Substitutions in a nanobody directed against mug51

The target was the serine/threonine-protein kinase mug51 of Schizosaccharomyces pombe: MPALLKINKKKNGQTKIDRLFSKRRKTSLAIEKNHSKASMCTGQSPLNIISYNVPPLIVLRNKTIRNSIEVLVEEMFRDIQMRQQTNVLVAQCPRMIVETQLIGLFQSNYTSVAEELEQSIRTGDIRRLYLNRSDKFCGESCLILRPEFDKLFTYYLCKFKDQEHIYTLIFKLHKLLIENPLPSYTSEELKFNWEERRLLISMGFLILAGTDSYGISLPNLGIFTHILRNSRNDLSNYLKKRPYREVIESSLYNRNVSVACKKKNEAFFGWKFRLCDAIGAGLVDSFMTTCGRAFRLTKKGLEMKF

The starting nanobody, numbered sequentially along its chain, was: EVQLVESGGGLVQPGGSLTLSCAASGFTFRYYMMSWYRQAPGKKRELVAGITYGGDTVYMDSVKGRFTISRDNAKNSVYLQMNSLRAEDTAVYYCATDLGFSSTWYEGYFDLWGQGTLVTVSS

Co-folded model of the target and the binder:
Amino acid sequence: MPALLKINKKKNGQTKIDRLFSKRRKTSLAIEKNHSKASMCTGQSPLNIISYNVPPLIVLRNKTIRNSIEVLVEEMFRDIQMRQQTNVLVAQCPRMIVETQLIGLFQSNYTSVAEELEQSIRTGDIRRLYLNRSDKFCGESCLILRPEFDKLFTYYLCKFKDQEHIYTLIFKLHKLLIENPLPSYTSEELKFNWEERRLLISMGFLILAGTDSYGISLPNLGIFTHILRNSRNDLSNYLKKRPYREVIESSLYNRNVSVACKKKNEAFFGWKFRLCDAIGAGLVDSFMTTCGRAFRLTKKGLEMKF
Amino acid sequence: EVQLVESGGGLVQPGGSLTLSCAASGFTFRYYMMSWYRQAPGKKRELVAGITYGGDTVYMDSVKGRFTISRDNAKNSVYLQMNSLRAEDTAVYYCATDLGFSSTWYEGYFDLWGQGTLVTVSS
């Protein structure tokens, strides 16, 4: 059995989130900018694309986190940047949002969002899923709403309808997750024997997050993971080529068409959601300049490998 | 008609090389991850190598450094370059894909298979 899943052993998603919340970069000194300013100020004024500059004031004041995620997921997928007719590939992608996107979107307000989010996870309205990459995204988590989660399980039950052992295993897992929704599970809480847990890991439904700690995943997260990697890689590569590894936000919005992507099947999140993820994952620092908001690649963002 | 067709198998001496090819037809090849499996007589079929639609690769431990999987989306083909062949590499090699877009290499997801090509590594 190939062990395609790697657990990020030094951290879980919450540990990363806590570190990111505690780190801020003050930037009045980022104004060594004669060349940066000239380059960055070539950008157009902000587009009429929806901005989440103050998300709790606009999105969450009148909505639960569950309903806010629904709106955000719809908008994120609508804004996906596709160079060719790759919409068929994106249509197969599970509808979910990366937790780092929420962290970057809400920033200082994320603590109260996180409390509501954890409650919704424990009621089963929202499920935290771990991305299933053995070497690069171990420890990243995504949030999926219950209807999409159930739809994906229904698909796999149908796929294995003629294989009673596999069907029963998937059915029992889904029932357990619905009836006892937890952020993670011990082997005792899962009530599967070792061979069943190994099979569920190989099938992509479970990820081993620690000595006796299991996270939940799904087999079809690879397309989403690919879009996330493309989005992070494109931003990192672009910033590496800039003076001081900095860029004005408006310049990024104007760059969309200029990305020289020659590979087929390329898809990227829209810049708003890419920037939210990059902030939340600690790949960039943000700061204000006389020409607007700017971003600088962090050491983590520089060292990220795709 | 939807199919995968392997070619390039044959008899080779230990230490030799072979390139396997798999031609796809009847579906939009570039959207799908592709894999090579092998099955020796009396043994379970096992994943040899895989390549995602984004170009990421995986290999079984015993072939790392010796085998290279690649794809050519313009020719709707996936390849397995096999170098430094050993007797234990003797098997029927199958090309397979998962039309259901799973992101794992669990064999049970793979629903389209070629008929296989025999590789024999013998003195």
């Amino acid at each position: 059995m190939p062990a395609l899943l790697k657990i990020n052993k030094k951290k879980n998603g919450q540990t990363k989130i806590d570190r990111l919340f505690s780190k801020r970069r003050k930037t009045s000194l980022a104004i060594e900018k004669n060349h940066s300013k000239a380059s960055m100020c070539t950008g157009q004024s902000p587009l009429n694309i929806i901005s989440y500059n103050v998300p709790p004031l606009i999105v969450l004041r009148n909505k639960t986190i569950r309903n806010s995620i629904e709106v955000l997921v719809e908008e994120m997928f609508r804004d996906i940047q596709m160079r060719q007719q790759t919409n068929v590939l994106v249509a197969q992608c599970p509808r979910m949002i990366v937790e780092t996107q929420l962290i970057g979107l809400f920033q200082s307000n994320y603590t109260s969002v996180a409390e509501e989010l954890e409650q919704s996870i424990r009621t089963g309205d929202i499920r935290r899923l771990y991305l299933n990459r053995s070497d690069k995204f171990c420890g990243e988590s995504c949030l999926i709403l219950r209807p999409e989660f159930d739809k994906l399980f229904t698909y796999y039950l149908c796929k294995f309808k003629d294989q009673e052992h596999i069907y029963t295993l998937i059915f029992k897992l889904h029932k357990l997750l619905i009836e006892n929704p937890l952020p993670s599970y011990t082997s005792e809480e899962l009530k599967f024997n070792w061979e069943e847990r190994r099979l569920l890991i190989s099938m992509g439904f479970l990820i081993l997050a620690g000595t006796d700690s299991y996270g939940i995943s799904l087999p079809n997260l690879g397309i989403f993971t690919h879009i996330l990697r493309n989005s992070r890689n494109d931003l990192s590569n672009y910033l590496k080529k800039r003076p001081y590894r900095e860029v004005i936000e408006s310049s990024l919005y104007n760059r969309n068409v200029s990305v020289a992507c020659k590979k087929k099947n390329e898809a990227f999140f829209g810049w708003k959601f890419r920037l939210c993820d990059a902030i939340g994952a600690g790949l960039v620092d943000s700061f204000m300049t006389t020409c607007g908001r700017a971003f600088r690649l962090t050491k983590k963002g520089l060292e990220m490998k795709f | 008609e939807v199919q995968l067709v392997e070619s390039g198998g044959g008899l080779v001496q230990p230490g030799g090389s072979l390139t396997l090819s798999c031609a796809a037809s009847g579906f939009t090849f570039r959207y799908y991850m592709m894999s090579w499996y092998r099955q020796a007589p009396g043994k379970k079929r096992e994943l040899v190598a895989g390549i995602t639609y984004g170009g990421d690769t995986v290999y079984m431990d015993s072939v790392k450094g010796r085998f290279t999987i690649s794809r050519d989306n313009a020719k709707n083909s996936v390849y397995l370059q096999m170098n430094s062949l050993r007797a234990e590499d003797t098997a029927v090699y199958y090309c397979a894909t998962d039309l259901g877009f799973s992101s794992t290499w669990y064999e049970g997801y793979f629903d389209l298979w070629g008929q296989g090509t025999l590789v024999t590594v013998s003195s």

All structures and changes in binding described here were predicted by computation, and none was measured.

The first mutant had lysine in place of Thr104, tyrosine in place of Trp105 and isoleucine in place of Tyr109, all in the nanobody's CDR3 loop. Thr104 had touched target Met203, and Trp105 had no steady partner. Tyr109 had lain against target Tyr156, Lys159, Phe160, Met203 and Pro219, hydrogen-bonding to the Met203 backbone. The mutant ranked far lower than the start and was discarded. It could not be placed reliably on the target, perhaps because isoleucine lacks tyrosine's broad ring and hydroxyl.

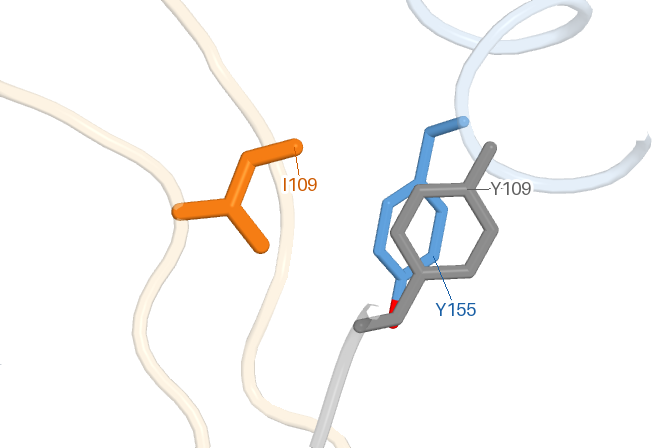
Isoleucine in place of Tyr109 near target Tyr155, with the parent overlaid on the new pose (old side chain gray, new orange, target blue). Throughout, dashed lines are the polar contacts of just the one model drawn; the text counts only contacts that most of the models share.

The second mutant carried leucine in place of Met34 and alanine in place of Ser35, CDR1 positions without steady contacts, and threonine in place of Ser102, which had grazed target Pro219 and Asn220 from CDR3. The modelled interaction got stronger, and this became the parent. Thr102 rested on target Pro219, possibly helped by its extra methyl group, although the CDR1 substitutions may also have contributed.

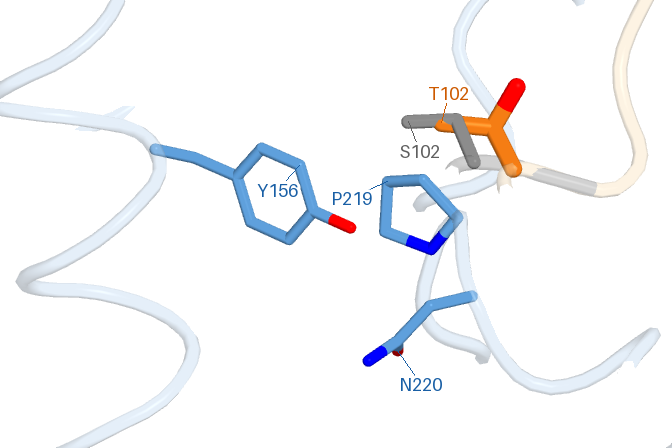
Threonine in place of Ser102, with target Tyr156, Pro219 and Asn220.

Next came glutamine in place of Tyr31 (CDR1), aspartate in place of Tyr53 (CDR2) and valine in place of Thr102. Tyr31 had touched target Val88 and Leu89, and Thr102 target Pro219, while Tyr53 had met target His226 and hydrogen-bonded to the backbone of Gly222 and Ile223. This mutant came out behind in the prediction. In a shifted pose, Gln31 and Asp53 hydrogen-bonded to target His226, and Val102 stayed on target Pro219. Asp53 took over a salt bridge to target Arg229 from nanobody Asp56, which turned to target Lys136. The new polar contacts apparently did not repay the lost aromatic packing.

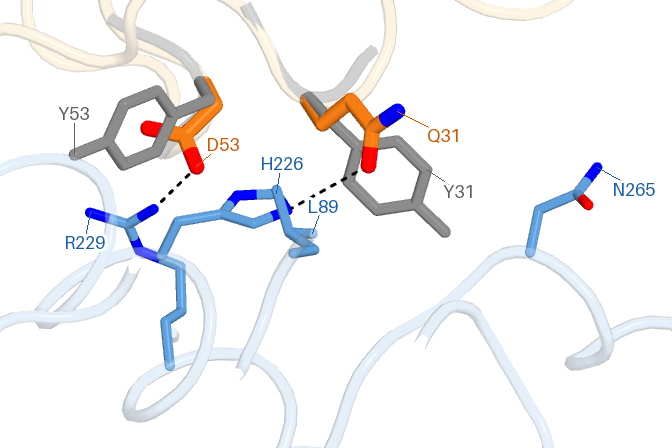
Glutamine in place of Tyr31 and aspartate in place of Tyr53, with the parent overlaid, near target Leu89, His226, Arg229 and Asn265.

The fourth mutant had leucine in place of Arg30, tryptophan in place of Tyr106 and histidine in place of Tyr109. Arg30 had only brushed target Asn265, whereas Tyr106 had covered target Phe160, Leu199 and Met203, overlapping the patch held by Tyr109. The combination was computed to be highly unfavorable, and no dependable pose emerged. Like the first mutant, it lacked Tyr109, suggesting that this largely hydrophobic patch needed the tyrosine, though neither mutant isolated it.

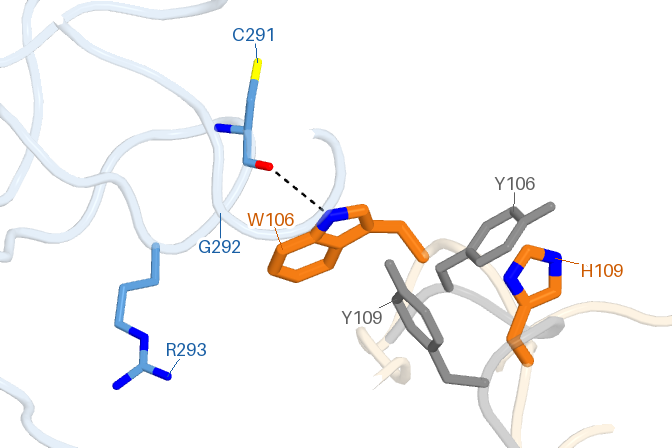
Tryptophan in place of Tyr106 and histidine in place of Tyr109, with the parent overlaid, near target Cys291, Gly292 and Arg293.

Glutamate in place of Thr28 and histidine in place of Thr52, neither previously in steady contact, were combined with serine in place of Thr102, which had rested on target Pro219. The mutant ranked higher and became the parent. The restored Ser102 hydrogen-bonded to target Tyr156, His52 lightly touched target Ser134, and Glu28 found no partner. Nanobody Ser103 exchanged a backbone hydrogen bond with target Pro219 for contact with Gly222, so a resettling of CDR3 may have helped.

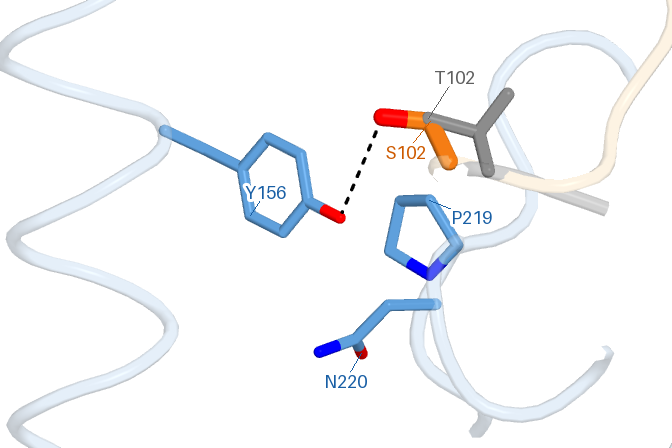
Serine in place of Thr102, with target Tyr156, Pro219 and Asn220.

The sixth mutant put tyrosine in place of Met33, methionine in place of Leu34 and aspartate in place of Ser103. Of these, only Ser103 had a steady partner, target Gly222. The ranking hardly moved, and the parent was kept. Asp103 formed a salt bridge with target Arg133, but this was perhaps offset as nanobody Tyr31, Tyr53 and Tyr106 lost interactions with target Asn265, Ile223 and Phe160, respectively.

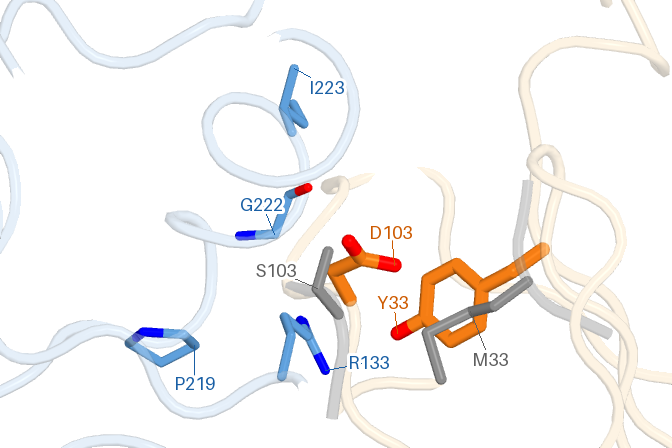
Aspartate in place of Ser103 and tyrosine in place of Met33, with target Arg133, Pro219, Gly222 and Ile223.

Phenylalanine in place of Met33, a residue with no lasting target contact, was then tried alone. It was far inferior by the score and gave no trustworthy pose. The contacts did not explain this; a rigid ring might have disturbed the neighboring loops, yet tyrosine had been tolerated there alongside other substitutions.

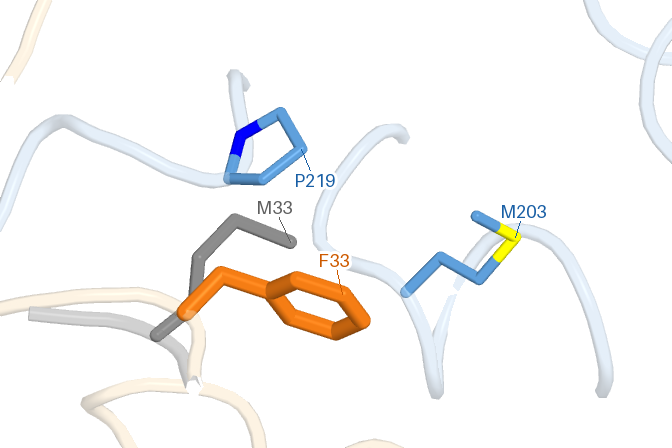
Phenylalanine in place of Met33, with the parent overlaid, near target Met203 and Pro219.

The eighth mutant had valine in place of Tyr53, which had contacted target Ile223 and His226, and lysine in place of Thr104, which had lain on target Pro219. It came out level with the parent and was not retained. Val53 kept only the His226 contact, while Lys104 formed a salt bridge with target Asp135 and lay along Met203, Gly204 and Pro219. Gain and loss may have cancelled. Lysine's tolerance here also made it a less likely cause of the first mutant's decline.

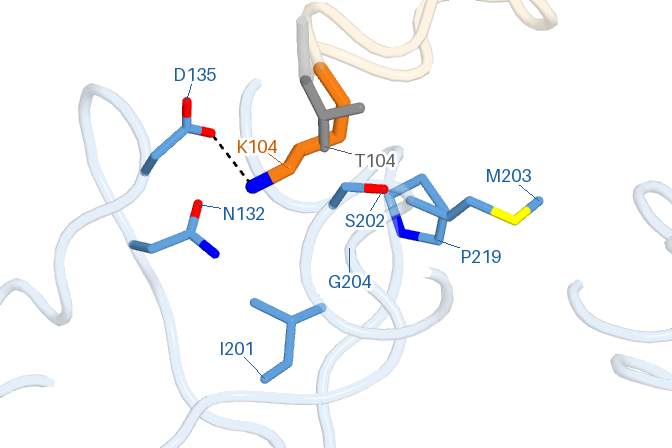
Lysine in place of Thr104, with target residues including Asp135, Met203, Gly204 and Pro219.

Glutamate in place of Gly54, whose backbone had hydrogen-bonded to target Arg229, was paired with aspartate in place of Ser103, which had touched target Gly222. The pair was computed to be favorable and was carried forward. Glu54 reached from CDR2 to form salt bridges with target Arg133 and Arg229 and a hydrogen bond with His226, while Asp103 stayed on target Gly222. Nanobody Asp56 lost its bridge to target Arg229, and nanobody Asp111 gained one to target Lys159. A carboxylate within a basic cluster seemed the likeliest reason, although Glu54 was not tested alone.

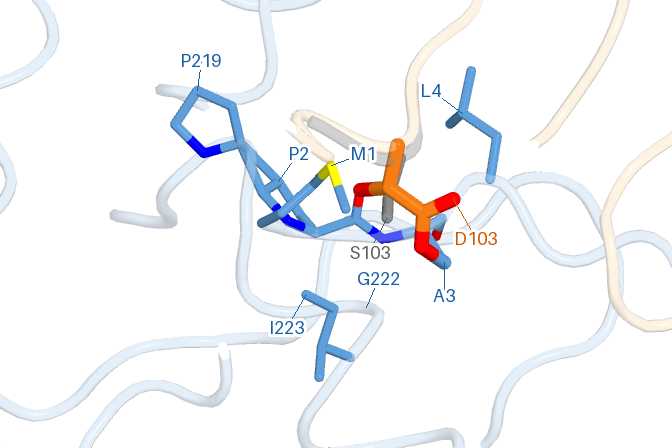
Aspartate in place of Ser103, with target residues including Pro219, Gly222 and Ile223.

The tenth mutant had methionine in place of Leu34 and arginine in place of Leu99 in CDR3; neither leucine had steadily touched the target. The modelled interaction was essentially unchanged, so the parent stood. Neither new residue engaged the target. Elsewhere, nanobody Glu54 and Asp111 lost bridges to target Arg133 and Lys159, perhaps balanced by gains such as a bridge from nanobody Asp56 to target Lys136.

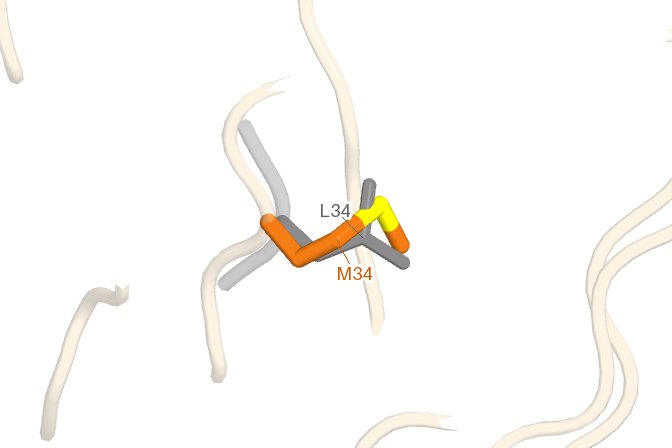
Methionine in place of Leu34, with no target residue near enough to draw.

Glycine in place of Glu54 and serine in place of Asp103 then accompanied histidine in place of Thr104. Glu54 had held target Arg133, His226 and Arg229, Asp103 had touched target Gly222, and Thr104 had skimmed target Ser202, Met203 and Gly204. The mutant ranked slightly lower. His104 hydrogen-bonded to target Asn132 and lay against Met203, Gly204 and Pro219, and Ser103 kept the Gly222 contact, but Gly54 merely grazed target His226. Losing the glutamate's salt bridges probably outweighed whatever histidine added.

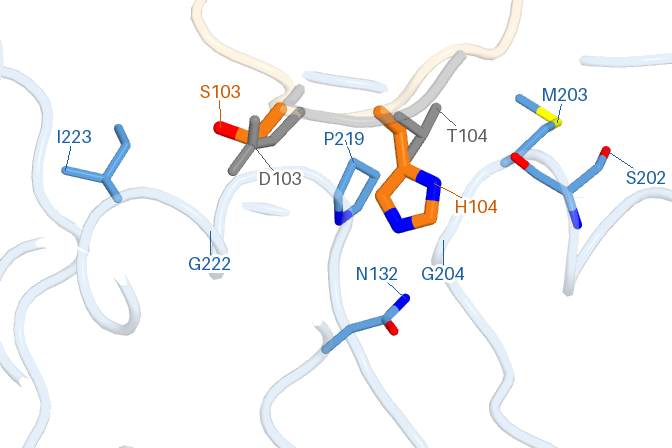
Histidine in place of Thr104 and serine in place of Asp103, with target residues including Asn132, Met203, Pro219 and Gly222.

The twelfth mutant combined methionine in place of the noncontacting Leu34 with histidine in place of Thr104, which had sat loosely by target Ser202 to Gly204. It came out ahead in the prediction and became the parent. His104 fitted against target Met203, Gly204 and Pro219, hydrogen-bonding to Asn132 and the Pro219 backbone, and nanobody Ser102 settled against target Tyr156. Since Met34 made no steady contact, the polar ring was the more probable source of the gain.

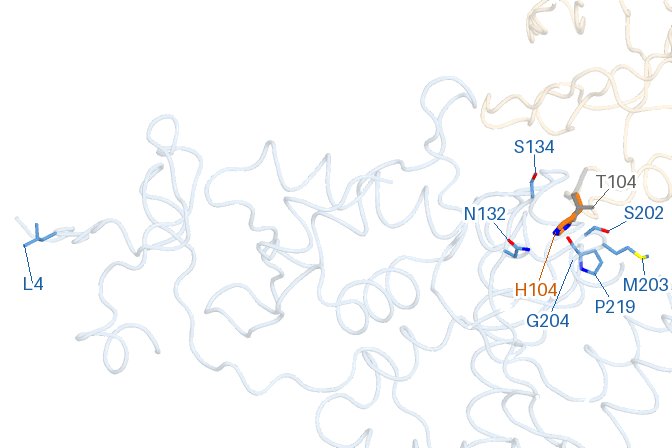
Histidine in place of Thr104, with target residues including Asn132, Met203, Gly204 and Pro219.

Another mutant had glutamate in place of Asp103 and phenylalanine in place of Tyr106. Asp103 had touched target Gly222 and shared a backbone hydrogen bond with target Ser134; Tyr106 had covered target Phe160, Leu199 and Met203. The two designs were about equal by the score, and the parent remained. Glu103 gave up that backbone bond but bridged to target Arg133, while Phe106 kept the tyrosine's partners and added target Ile166. The ring at 106 thus appeared to matter more than its hydroxyl.

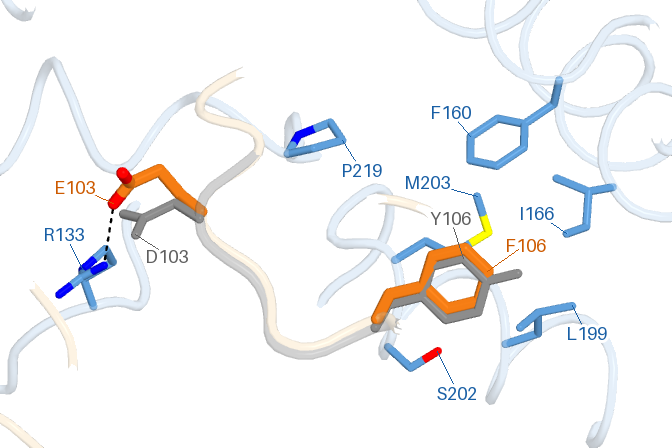
Phenylalanine in place of Tyr106 and glutamate in place of Asp103, with target residues including Arg133, Phe160, Ile166, Leu199 and Met203.

Isoleucine in place of His104 was tested alone, at a position that had engaged target Asn132, Met203, Gly204 and Pro219. The modelled interaction got weaker. Ile104 touched target Asn132 and Pro219 without hydrogen bonds, and nanobody Ser102 and Tyr106 lost packing against target Tyr156 and Phe160, although nanobody Asp103 gained a bridge to target Arg133. This site seemed to suit histidine's flat, hydrogen-bonding ring better than a branched hydrocarbon.

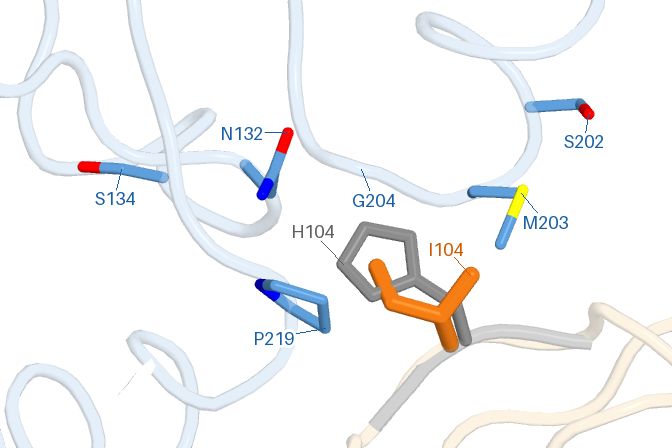
Isoleucine in place of His104, with target residues including Asn132, Met203, Gly204 and Pro219.

The best design was therefore the twelfth mutant, which ranked far higher than the start and differed from it by Glu28, Ala35, His52, Glu54, Asp103 and His104. Its interface was predicted with confidence, and its sequence was: EVQLVESGGGLVQPGGSLTLSCAASGFEFRYYMMAWYRQAPGKKRELVAGIHYEGDTVYMDSVKGRFTISRDNAKNSVYLQMNSLRAEDTAVYYCATDLGFSDHWYEGYFDLWGQGTLVTVSS

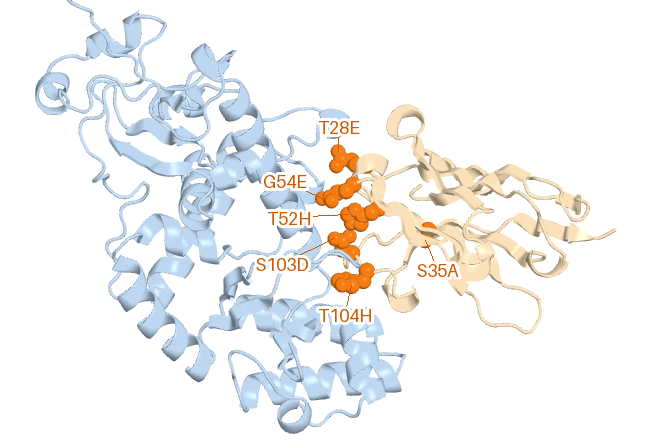
The whole final complex, with the target pale blue, the nanobody pale orange and side chains that differ from the start as orange spheres.

Overall, the predictions favored a nanobody with aromatic residues on the target's hydrophobic patches: Tyr109 and either tyrosine or phenylalanine at 106 around target Phe160 and Met203, and Tyr31 and the unvaried Phe101 on target Val88 and Leu89. They favored acids opposite basic residues, with Glu54 between target Arg133 and Arg229, Asp56 at target Arg133 and Asp111 at target Lys159. Hydrogen bonds completed the preferred interface, from His104 to target Asn132 and Pro219 and from Ser102 to target Tyr156. The predictions argued against isoleucine at 104 and phenylalanine at 33 and, on the evidence of combined substitutions only, against removing Tyr109 or Glu54 or exchanging both Tyr31 and Tyr53 for smaller polar residues.